Editing a minibinder against DarP

The target was the dual-action ribosomal maturation protein DarP from Gammaproteobacteria.

Target sequence: MEQEYNDDDYISKSERKRESDRLQELGEKLMSLKPDDLNRLPLSDRLRRAIDESRRISAHEARRRHAQFVGRVMREDSGDQVEQALEALDNPYRARWLMDWLDKLLALADVRDSESMIQEMLEQYPHGDRQHLRNLCRNVLQARVAEDAERAAKDKFKRERRKLSDYLNEMEKLLPLY

Starting binder sequence: VPEEELGGSGSRRYRRRRRRRRRIDSLLRRIKRYSYDYAFAAEDYRDGDGDEAEKAAEYMDEFAKELVRTIRRLAAV

Backbone model:
Amino acid sequence: MEQEYNDDDYISKSERKRESDRLQELGEKLMSLKPDDLNRLPLSDRLRRAIDESRRISAHEARRRHAQFVGRVMREDSGDQVEQALEALDNPYRARWLMDWLDKLLALADVRDSESMIQEMLEQYPHGDRQHLRNLCRNVLQARVAEDAERAAKDKFKRERRKLSDYLNEMEKLLPLY
Amino acid sequence: VPEEELGGSGSRRYRRRRRRRRRIDSLLRRIKRYSYDYAFAAEDYRDGDGDEAEKAAEYMDEFAKELVRTIRRLAAV
Repeated sequence: MEQEYNDDDYISKSERKRESDRLQELGEKLMSLKPDDLNRLPLSDRLRRAIDESRRISAHEARRRHAQFVGRVMREDSGDQVEQALEALDNPYRARWLMDWLDKLLALADVRDSESMIQEMLEQYPHGDRQHLRNLCRNVLQARVAEDAERAAKDKFKRERRKLSDYLNEMEKLLPLY
Repeated sequence: VPEEELGGSGSRRYRRRRRRRRRIDSLLRRIKRYSYDYAFAAEDYRDGDGDEAEKAAEYMDEFAKELVRTIRRLAAV
């Protein structure tokens, strides 16, 4: 049953502190990213250089000050774009959406309903190849079998499902995160 | 209809309208995705144990904030 004092006379100061703390947090996150993840972000040249510079900084307090600088550069050069992309990198629920979409596709009674699902996928992944996605969907839907089907038919279904899921994951990896 | 719409000015107006439409489409896409993400996190909140539910609640809070921010940006386009 604790109350933290929030002095209303310092609301503007509190807001600036909160933004400064947020920028430091985002800067630290950018500095910790692996190269593959950094390559998915819409980094300005200045921001990229600032992140690269951080690799030569080891002292704890110097890294904190540099993280504040990285966060400021990010906000100045990109507004919210890089921040939103960072949220997507840490979002475990993106894979869930892809799995849910795949499960719904495989549950279709009428394969013609796959066209609207393909459209929905390409609205989320506009860089995707519509014809390739359509082919993969057709192949896995044609390969569906009952649980008591022969092993060879079940193995073919698994292969076609894997081809589709691999392409979905490829589209996710190549999605600009902004 | 201004004369600028019939020449080079028309091209600028067409490009502005296309950029605005792309902006709107991008924001709508984000709204849909955050809504799905929130729903999945809410399922984990409902079904998870203490630690899992608490982590899911943190994600729900994050997605709700992003959803509101995205909606406001759409209304301002």

Every structure and binding outcome here was computed, and none was measured.

1. The first mutant put glutamate in place of Arg33, in the binder's first helix, and tyrosine in place of Glu66, in its second. Arg33 had rested on target Trp97 and hydrogen-bonded to target Gln124 and Tyr125, while Glu66 lay near target Glu87. The binder was now predicted to bind far less readily. No reliable pose emerged, leaving each edit's role unclear.

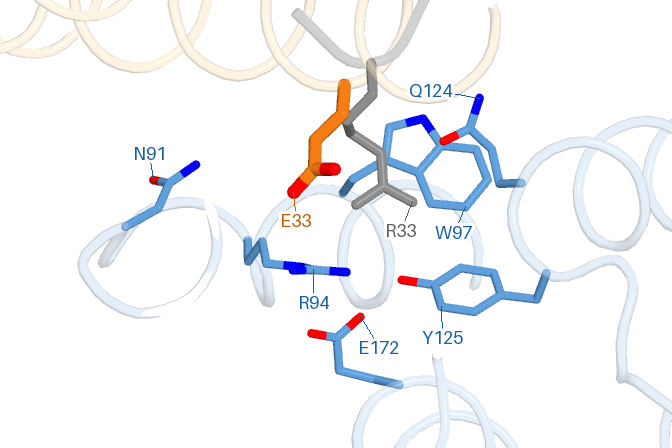
Glutamate (orange) in place of binder Arg33 (gray), with target residues including Trp97, Gln124 and Tyr125 in blue. In every panel, a dashed line is a polar contact in that particular model; a bond that most other predictions lack is treated as absent in the text.

2. Next came phenylalanine in place of Lys32, a first-helix residue that had grazed target Glu123 and Gln124. Upon this edit, the modelled complex formed less readily. The binder sat differently, with the ring against target Pro92 and Arg96, suggesting that the new hydrophobic group favored a poorer arrangement.

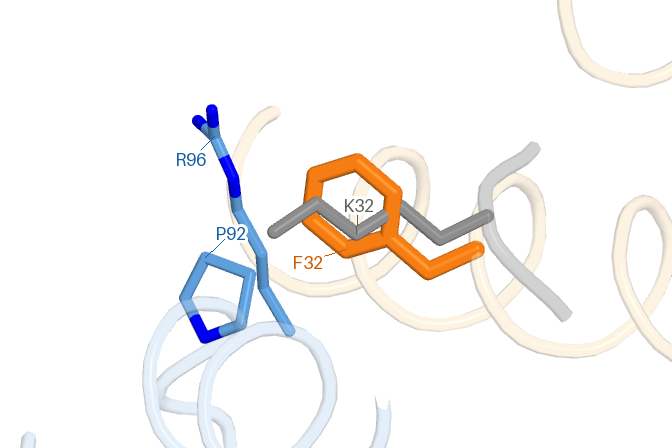
Phenylalanine in place of Lys32 near target Pro92 and Arg96, with the old binder overlaid on the new pose.

3. This mutant had isoleucine in place of Asp37, which had reached from the first helix to touch target Tyr93 and hydrogen-bond to target Asn91. The edit reduced predicted binding. Isoleucine lay against target Tyr93 and Arg94, but its hydrocarbon side chain could not keep the hydrogen bond, a likely cost.

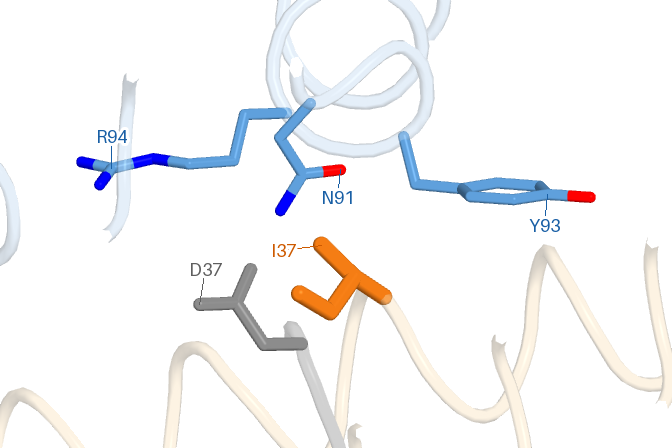
Isoleucine in place of Asp37, beside target Asn91, Tyr93 and Arg94.

4. Leucine went in place of Phe40 and asparagine in place of Phe63. Phe40 had nestled among target Tyr93, Arg96, Trp97 and Asp100, while Phe63 met target Asn91 and Tyr93 from the second helix. The binder was now expected to bind far less readily. It could not be placed with confidence, perhaps because both edits removed aromatic surface around target Tyr93.

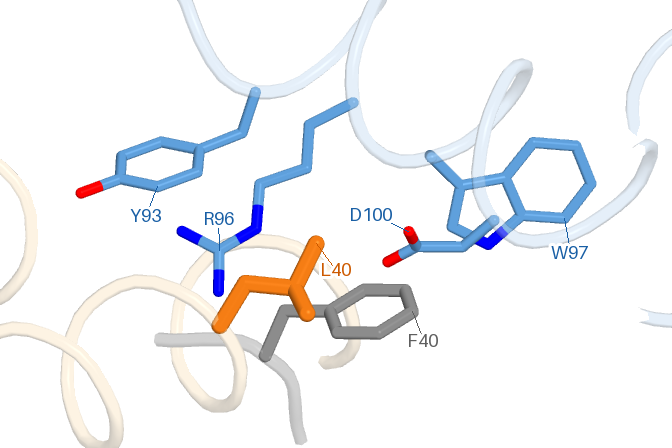
Leucine in place of Phe40, with target Tyr93, Arg96, Trp97 and Asp100.

5. The first helix received methionine in place of Arg29 and tryptophan in place of Tyr34. Arg29 had leaned on target Glu123 and Gln124, and Tyr34 had brushed target Gln84. Upon these edits, the complex was predicted to form far less readily. No dependable pose explained why, though losing a positive charge near target Glu123 may have contributed.

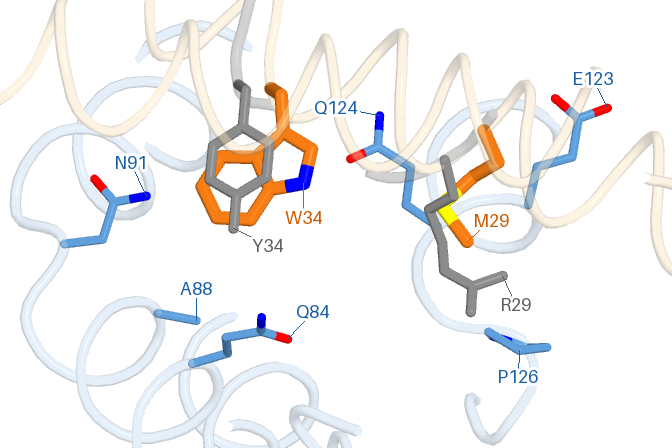
Methionine in place of Arg29 and tryptophan in place of Tyr34, with target Gln84, Glu123 and Gln124.

6. This mutant carried asparagine in place of Glu66, whose negative charge had sat close to that of target Glu87. The edit boosted predicted binding. Asn66 hydrogen-bonded to target Glu87 and made a backbone hydrogen bond with target Gln84, so the neutral amide probably turned repulsion into attraction. This became the parent sequence, the base for further edits and comparisons.

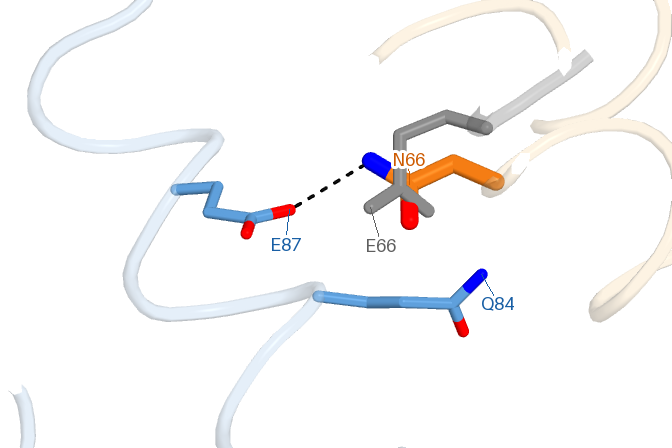
Asparagine in place of Glu66, beside target Gln84 and Glu87.

7. Phenylalanine in place of Lys32 and methionine in place of Arg33 came with glutamate in place of Asn66. Lys32 had skimmed target Gln124, Arg33 had hydrogen-bonded to it, and Asn66 had bonded to target Glu87. The binder was now predicted to bind far less readily than the parent sequence. Its placement was uncertain, but the restored acid plausibly added to the loss.

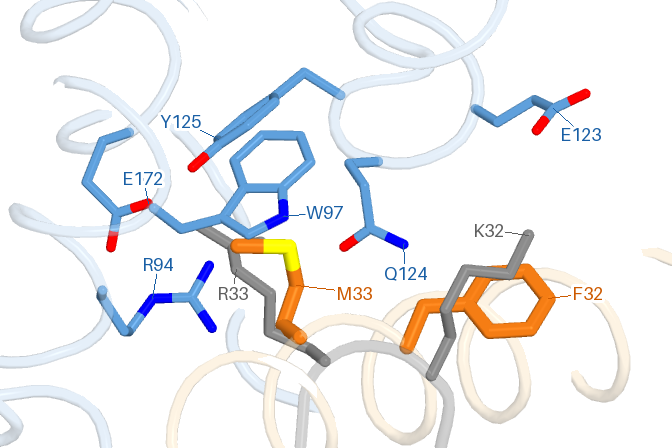
Phenylalanine in place of Lys32 and methionine in place of Arg33, overlaid on the earlier pose near target Trp97 and Gln124.

8. Phenylalanine in place of Lys32 and methionine in place of Arg33 were then tried with Asn66 retained, again removing the basic residues beside target Gln124. The modelled complex formed far less readily. The binder shifted, leaving Phe32 scarcely touching target Gln124 and Met33 against target Arg94. In this setting, the new packing apparently could not replace the arginine's contacts.

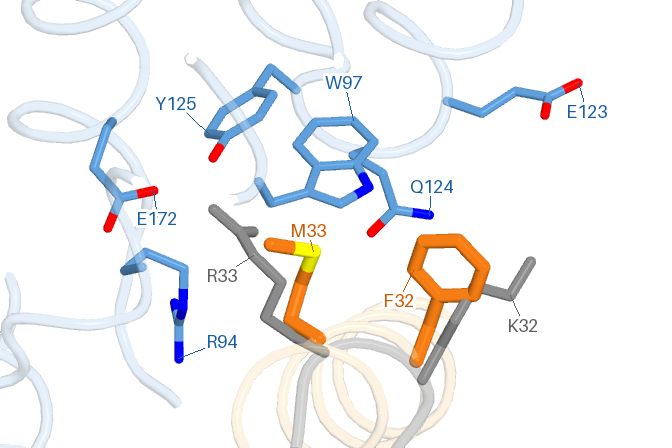
Phenylalanine in place of Lys32 and methionine in place of Arg33, with target Arg94, Trp97 and Gln124.

9. This mutant combined lysine in place of Arg23, glycine in place of Ala41 and tyrosine in place of Asn66. Arg23 had made no lasting contact, Ala41 had touched target Tyr93, and Asn66 had bonded to target Gln84 and Glu87. Together, the edits reduced predicted binding. Tyr66 lay on target Glu87 without those bonds, and Gly41 hardly reached target Tyr93. These losses, or glycine's tendency to loosen helices, may have outweighed a new salt bridge from binder Arg30 to target Asp80.

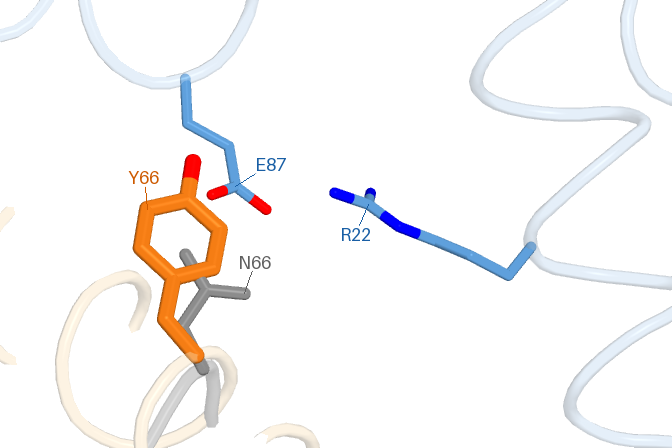
Tyrosine in place of Asn66 near target Arg22 and Glu87, with the old binder overlaid on the new pose.

10. Glutamine went in place of Ala41, next to target Tyr93, and proline in place of Arg73, which had touched target Gln81 and hydrogen-bonded to target Gln84. The binder was now expected to bind far less readily. No trustworthy pose was found. Proline may have disrupted the second helix, or glutamine crowded the target's ring.

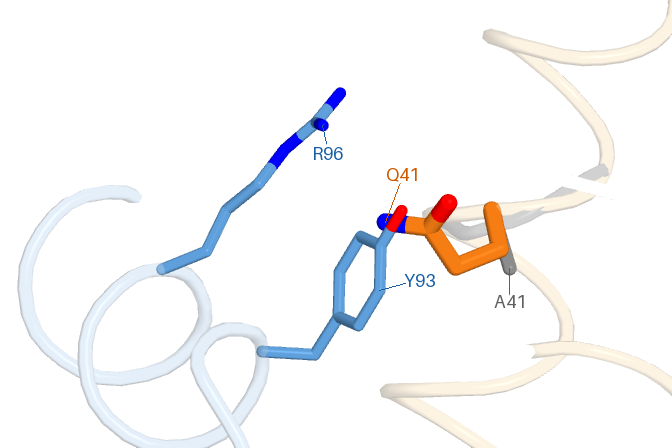
Glutamine in place of Ala41, overlaid on the earlier pose near target Tyr93 and Arg96.

11. The next edits were valine in place of Asp37, tryptophan in place of Phe40 and serine in place of Thr70. Asp37 had bonded to target Asn91, Phe40 had lain against target Tyr93 and Trp97, and Thr70 had grazed target Gln84. The complex was predicted to form far less readily. Without a reliable pose, a lost hydrogen bond and an oversized ring remained only possibilities.

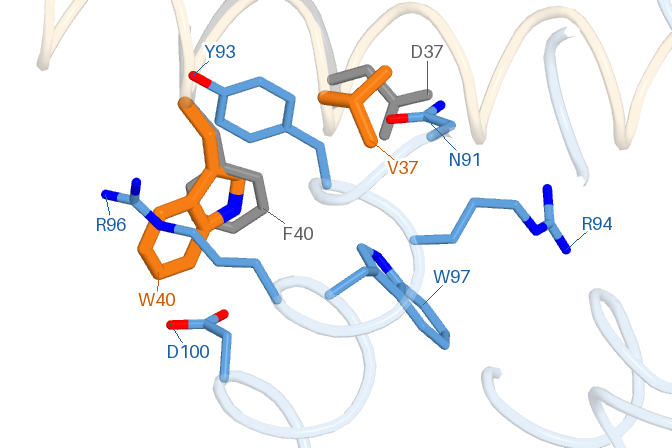
Tryptophan in place of Phe40 and valine in place of Asp37, overlaid on the earlier pose near target Asn91, Tyr93 and Trp97.

12. The second helix took phenylalanine in place of Glu62, beside target Glu87, and leucine in place of Phe63, against target Asn91 and Tyr93. These edits sharply reduced predicted binding. Phe62 still met target Glu87, but Leu63 made no consistent contact, suggesting that leucine lacked the ring's reach.

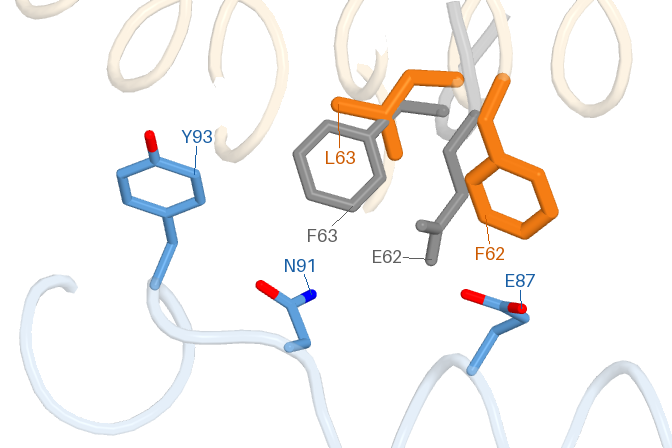
Phenylalanine in place of Glu62 and leucine in place of Phe63, with target Glu87, Asn91 and Tyr93.

13. Phenylalanine in place of Lys32 was paired with glutamine in place of Glu62. Lys32 had brushed target Glu123 and Gln124, and Glu62 had pressed against the like-charged target Glu87. The binder was now predicted to bind more readily. Phe32 settled on target Trp97, Glu120 and Gln124, while Gln62 kept its contact without the charge. Relieved repulsion may have helped the ring find this seat, but the glutamine was never tested alone. Both edits entered the parent sequence.

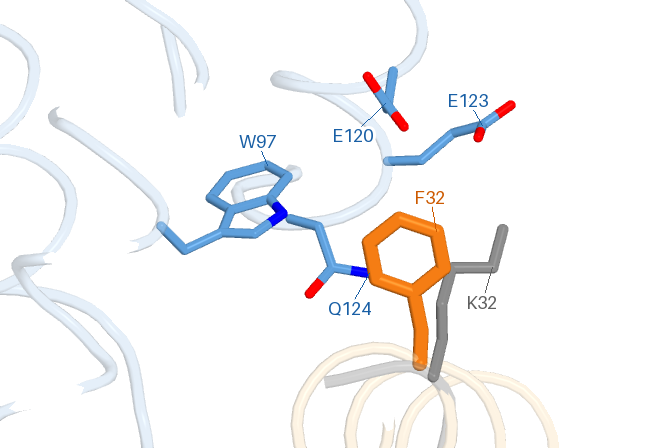
Phenylalanine in place of Lys32, with target Trp97, Glu120, Glu123 and Gln124.

14. This mutant had phenylalanine in place of Tyr36, on target Trp97, and valine in place of Gln62, on target Glu87. Upon these edits, the modelled complex formed far less readily. Both contacts persisted and so did not explain the result. Binder Phe32, Arg33 and Phe40 each lost some packing, hinting at a wider loosening.

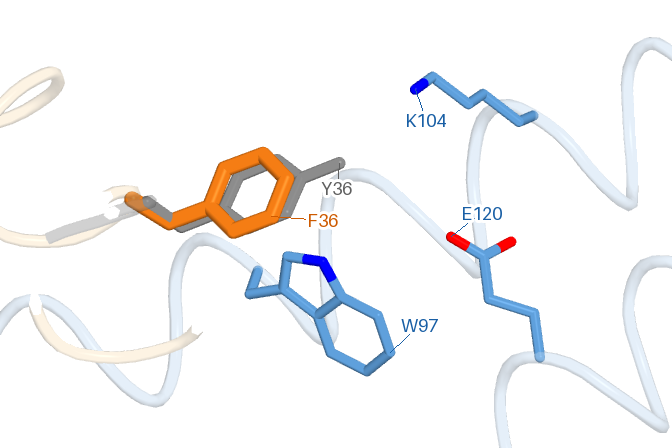
Phenylalanine in place of Tyr36, with target Trp97, Lys104 and Glu120.

15. Leucine went in place of both Arg33 and Tyr34. Arg33 had touched target Trp97 and Gln124 and hydrogen-bonded to target Tyr125 and the backbone of target Arg94; Tyr34 had skimmed target Gln84. The edits greatly reduced predicted binding. Leu33 reached only target Arg94 and Trp97, and Leu34 had no stable partner, so these shorter, nonpolar side chains probably covered too little.

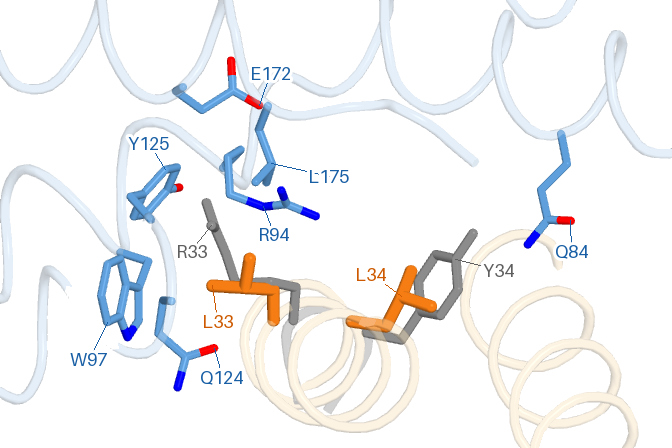
Leucine in place of Arg33 and Tyr34, with target Gln84, Arg94, Trp97 and Tyr125.

16. Asparagine in place of Ser26 accompanied tyrosine in place of Gln62. Ser26 had hydrogen-bonded from the first helix to the backbone of target Tyr178, and Gln62 had rested on target Glu87. The binder was now expected to bind far less readily. Both new residues made only glancing contact, perhaps because the larger side chains fitted poorly.

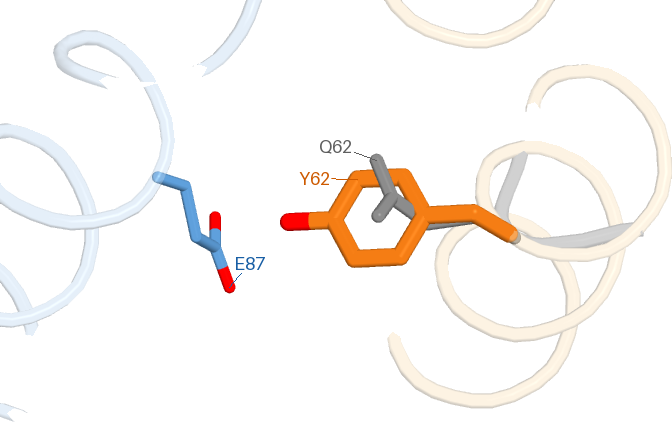
Tyrosine in place of Gln62 near target Glu87, with the old binder overlaid on the new pose.

17. This mutant carried methionine in place of Arg33, lysine in place of Tyr36 and threonine in place of Asp37. Arg33 had made its hydrogen bonds near the like-charged target Arg94, Tyr36 had touched target Trp97, and Asp37 had bonded to target Asn91. The modelled complex formed more readily. Met33 lay along target Arg94, Trp97 and Gln124, Lys36 stayed on target Trp97, and Thr37 kept the hydrogen bond while packing against target Asn91, Tyr93 and Arg94. Less repulsion and fuller packing were plausible reasons, though no edit was isolated. All three were kept.

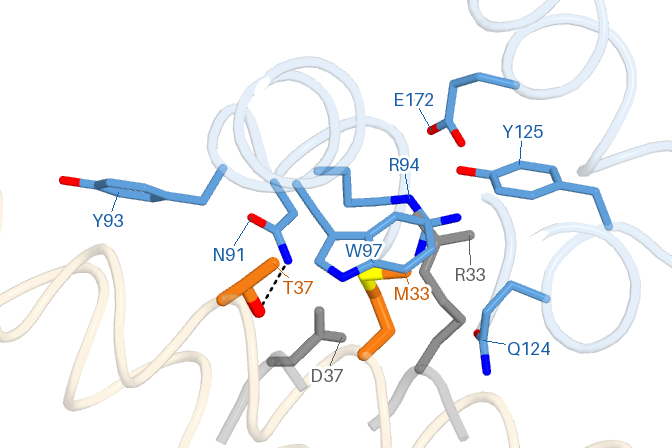
Methionine in place of Arg33 and threonine in place of Asp37, with target Asn91, Tyr93, Arg94 and Trp97.

That mutant was the best overall, with far better predicted binding than the start. It had gained Phe32, Met33, Lys36, Thr37, Gln62 and Asn66.

Final binder sequence: VPEEELGGSGSRRYRRRRRRRRRIDSLLRRIFMYSKTYAFAAEDYRDGDGDEAEKAAEYMDQFAKNLVRTIRRLAAV

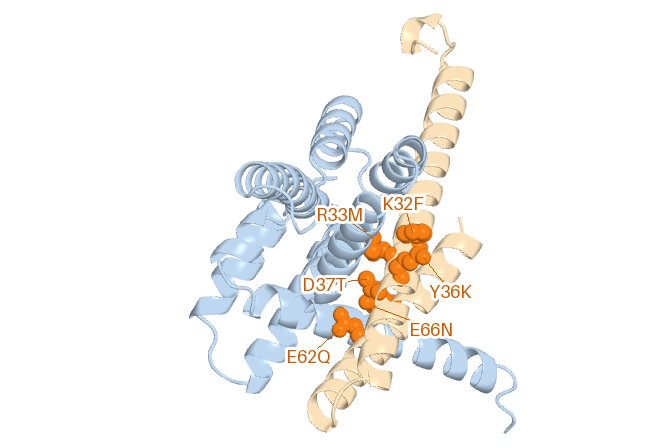
The final complex, with the target pale blue, the binder pale orange and side chains that differ from the start as orange spheres.

The predictions favored a binder that covered the target from Asn91 to Trp97. Binder Phe40, Tyr59 and Phe63 supplied aromatic packing around target Tyr93, with the small Ala41 alongside, and binder Glu43 and Asp44 formed salt bridges with target Arg96. Binder position 37 did best with a side chain able to hydrogen-bond to target Asn91. Neutral amides were favored at binder positions 62 and 66, where acids had faced target Glu87, although neither amide was among the final interface contacts. Phenylalanine at 32 and methionine at 33 were favored only in particular combinations, and appeared in poorer mutants otherwise.

The predictions disfavored purely hydrophobic side chains at binder position 37. Mutants that replaced Phe40, Ala41 or Phe63, put valine or an aromatic ring at 62 or tyrosine at 66, or introduced proline into the second helix also fared poorly, though those warnings rested on combined edits.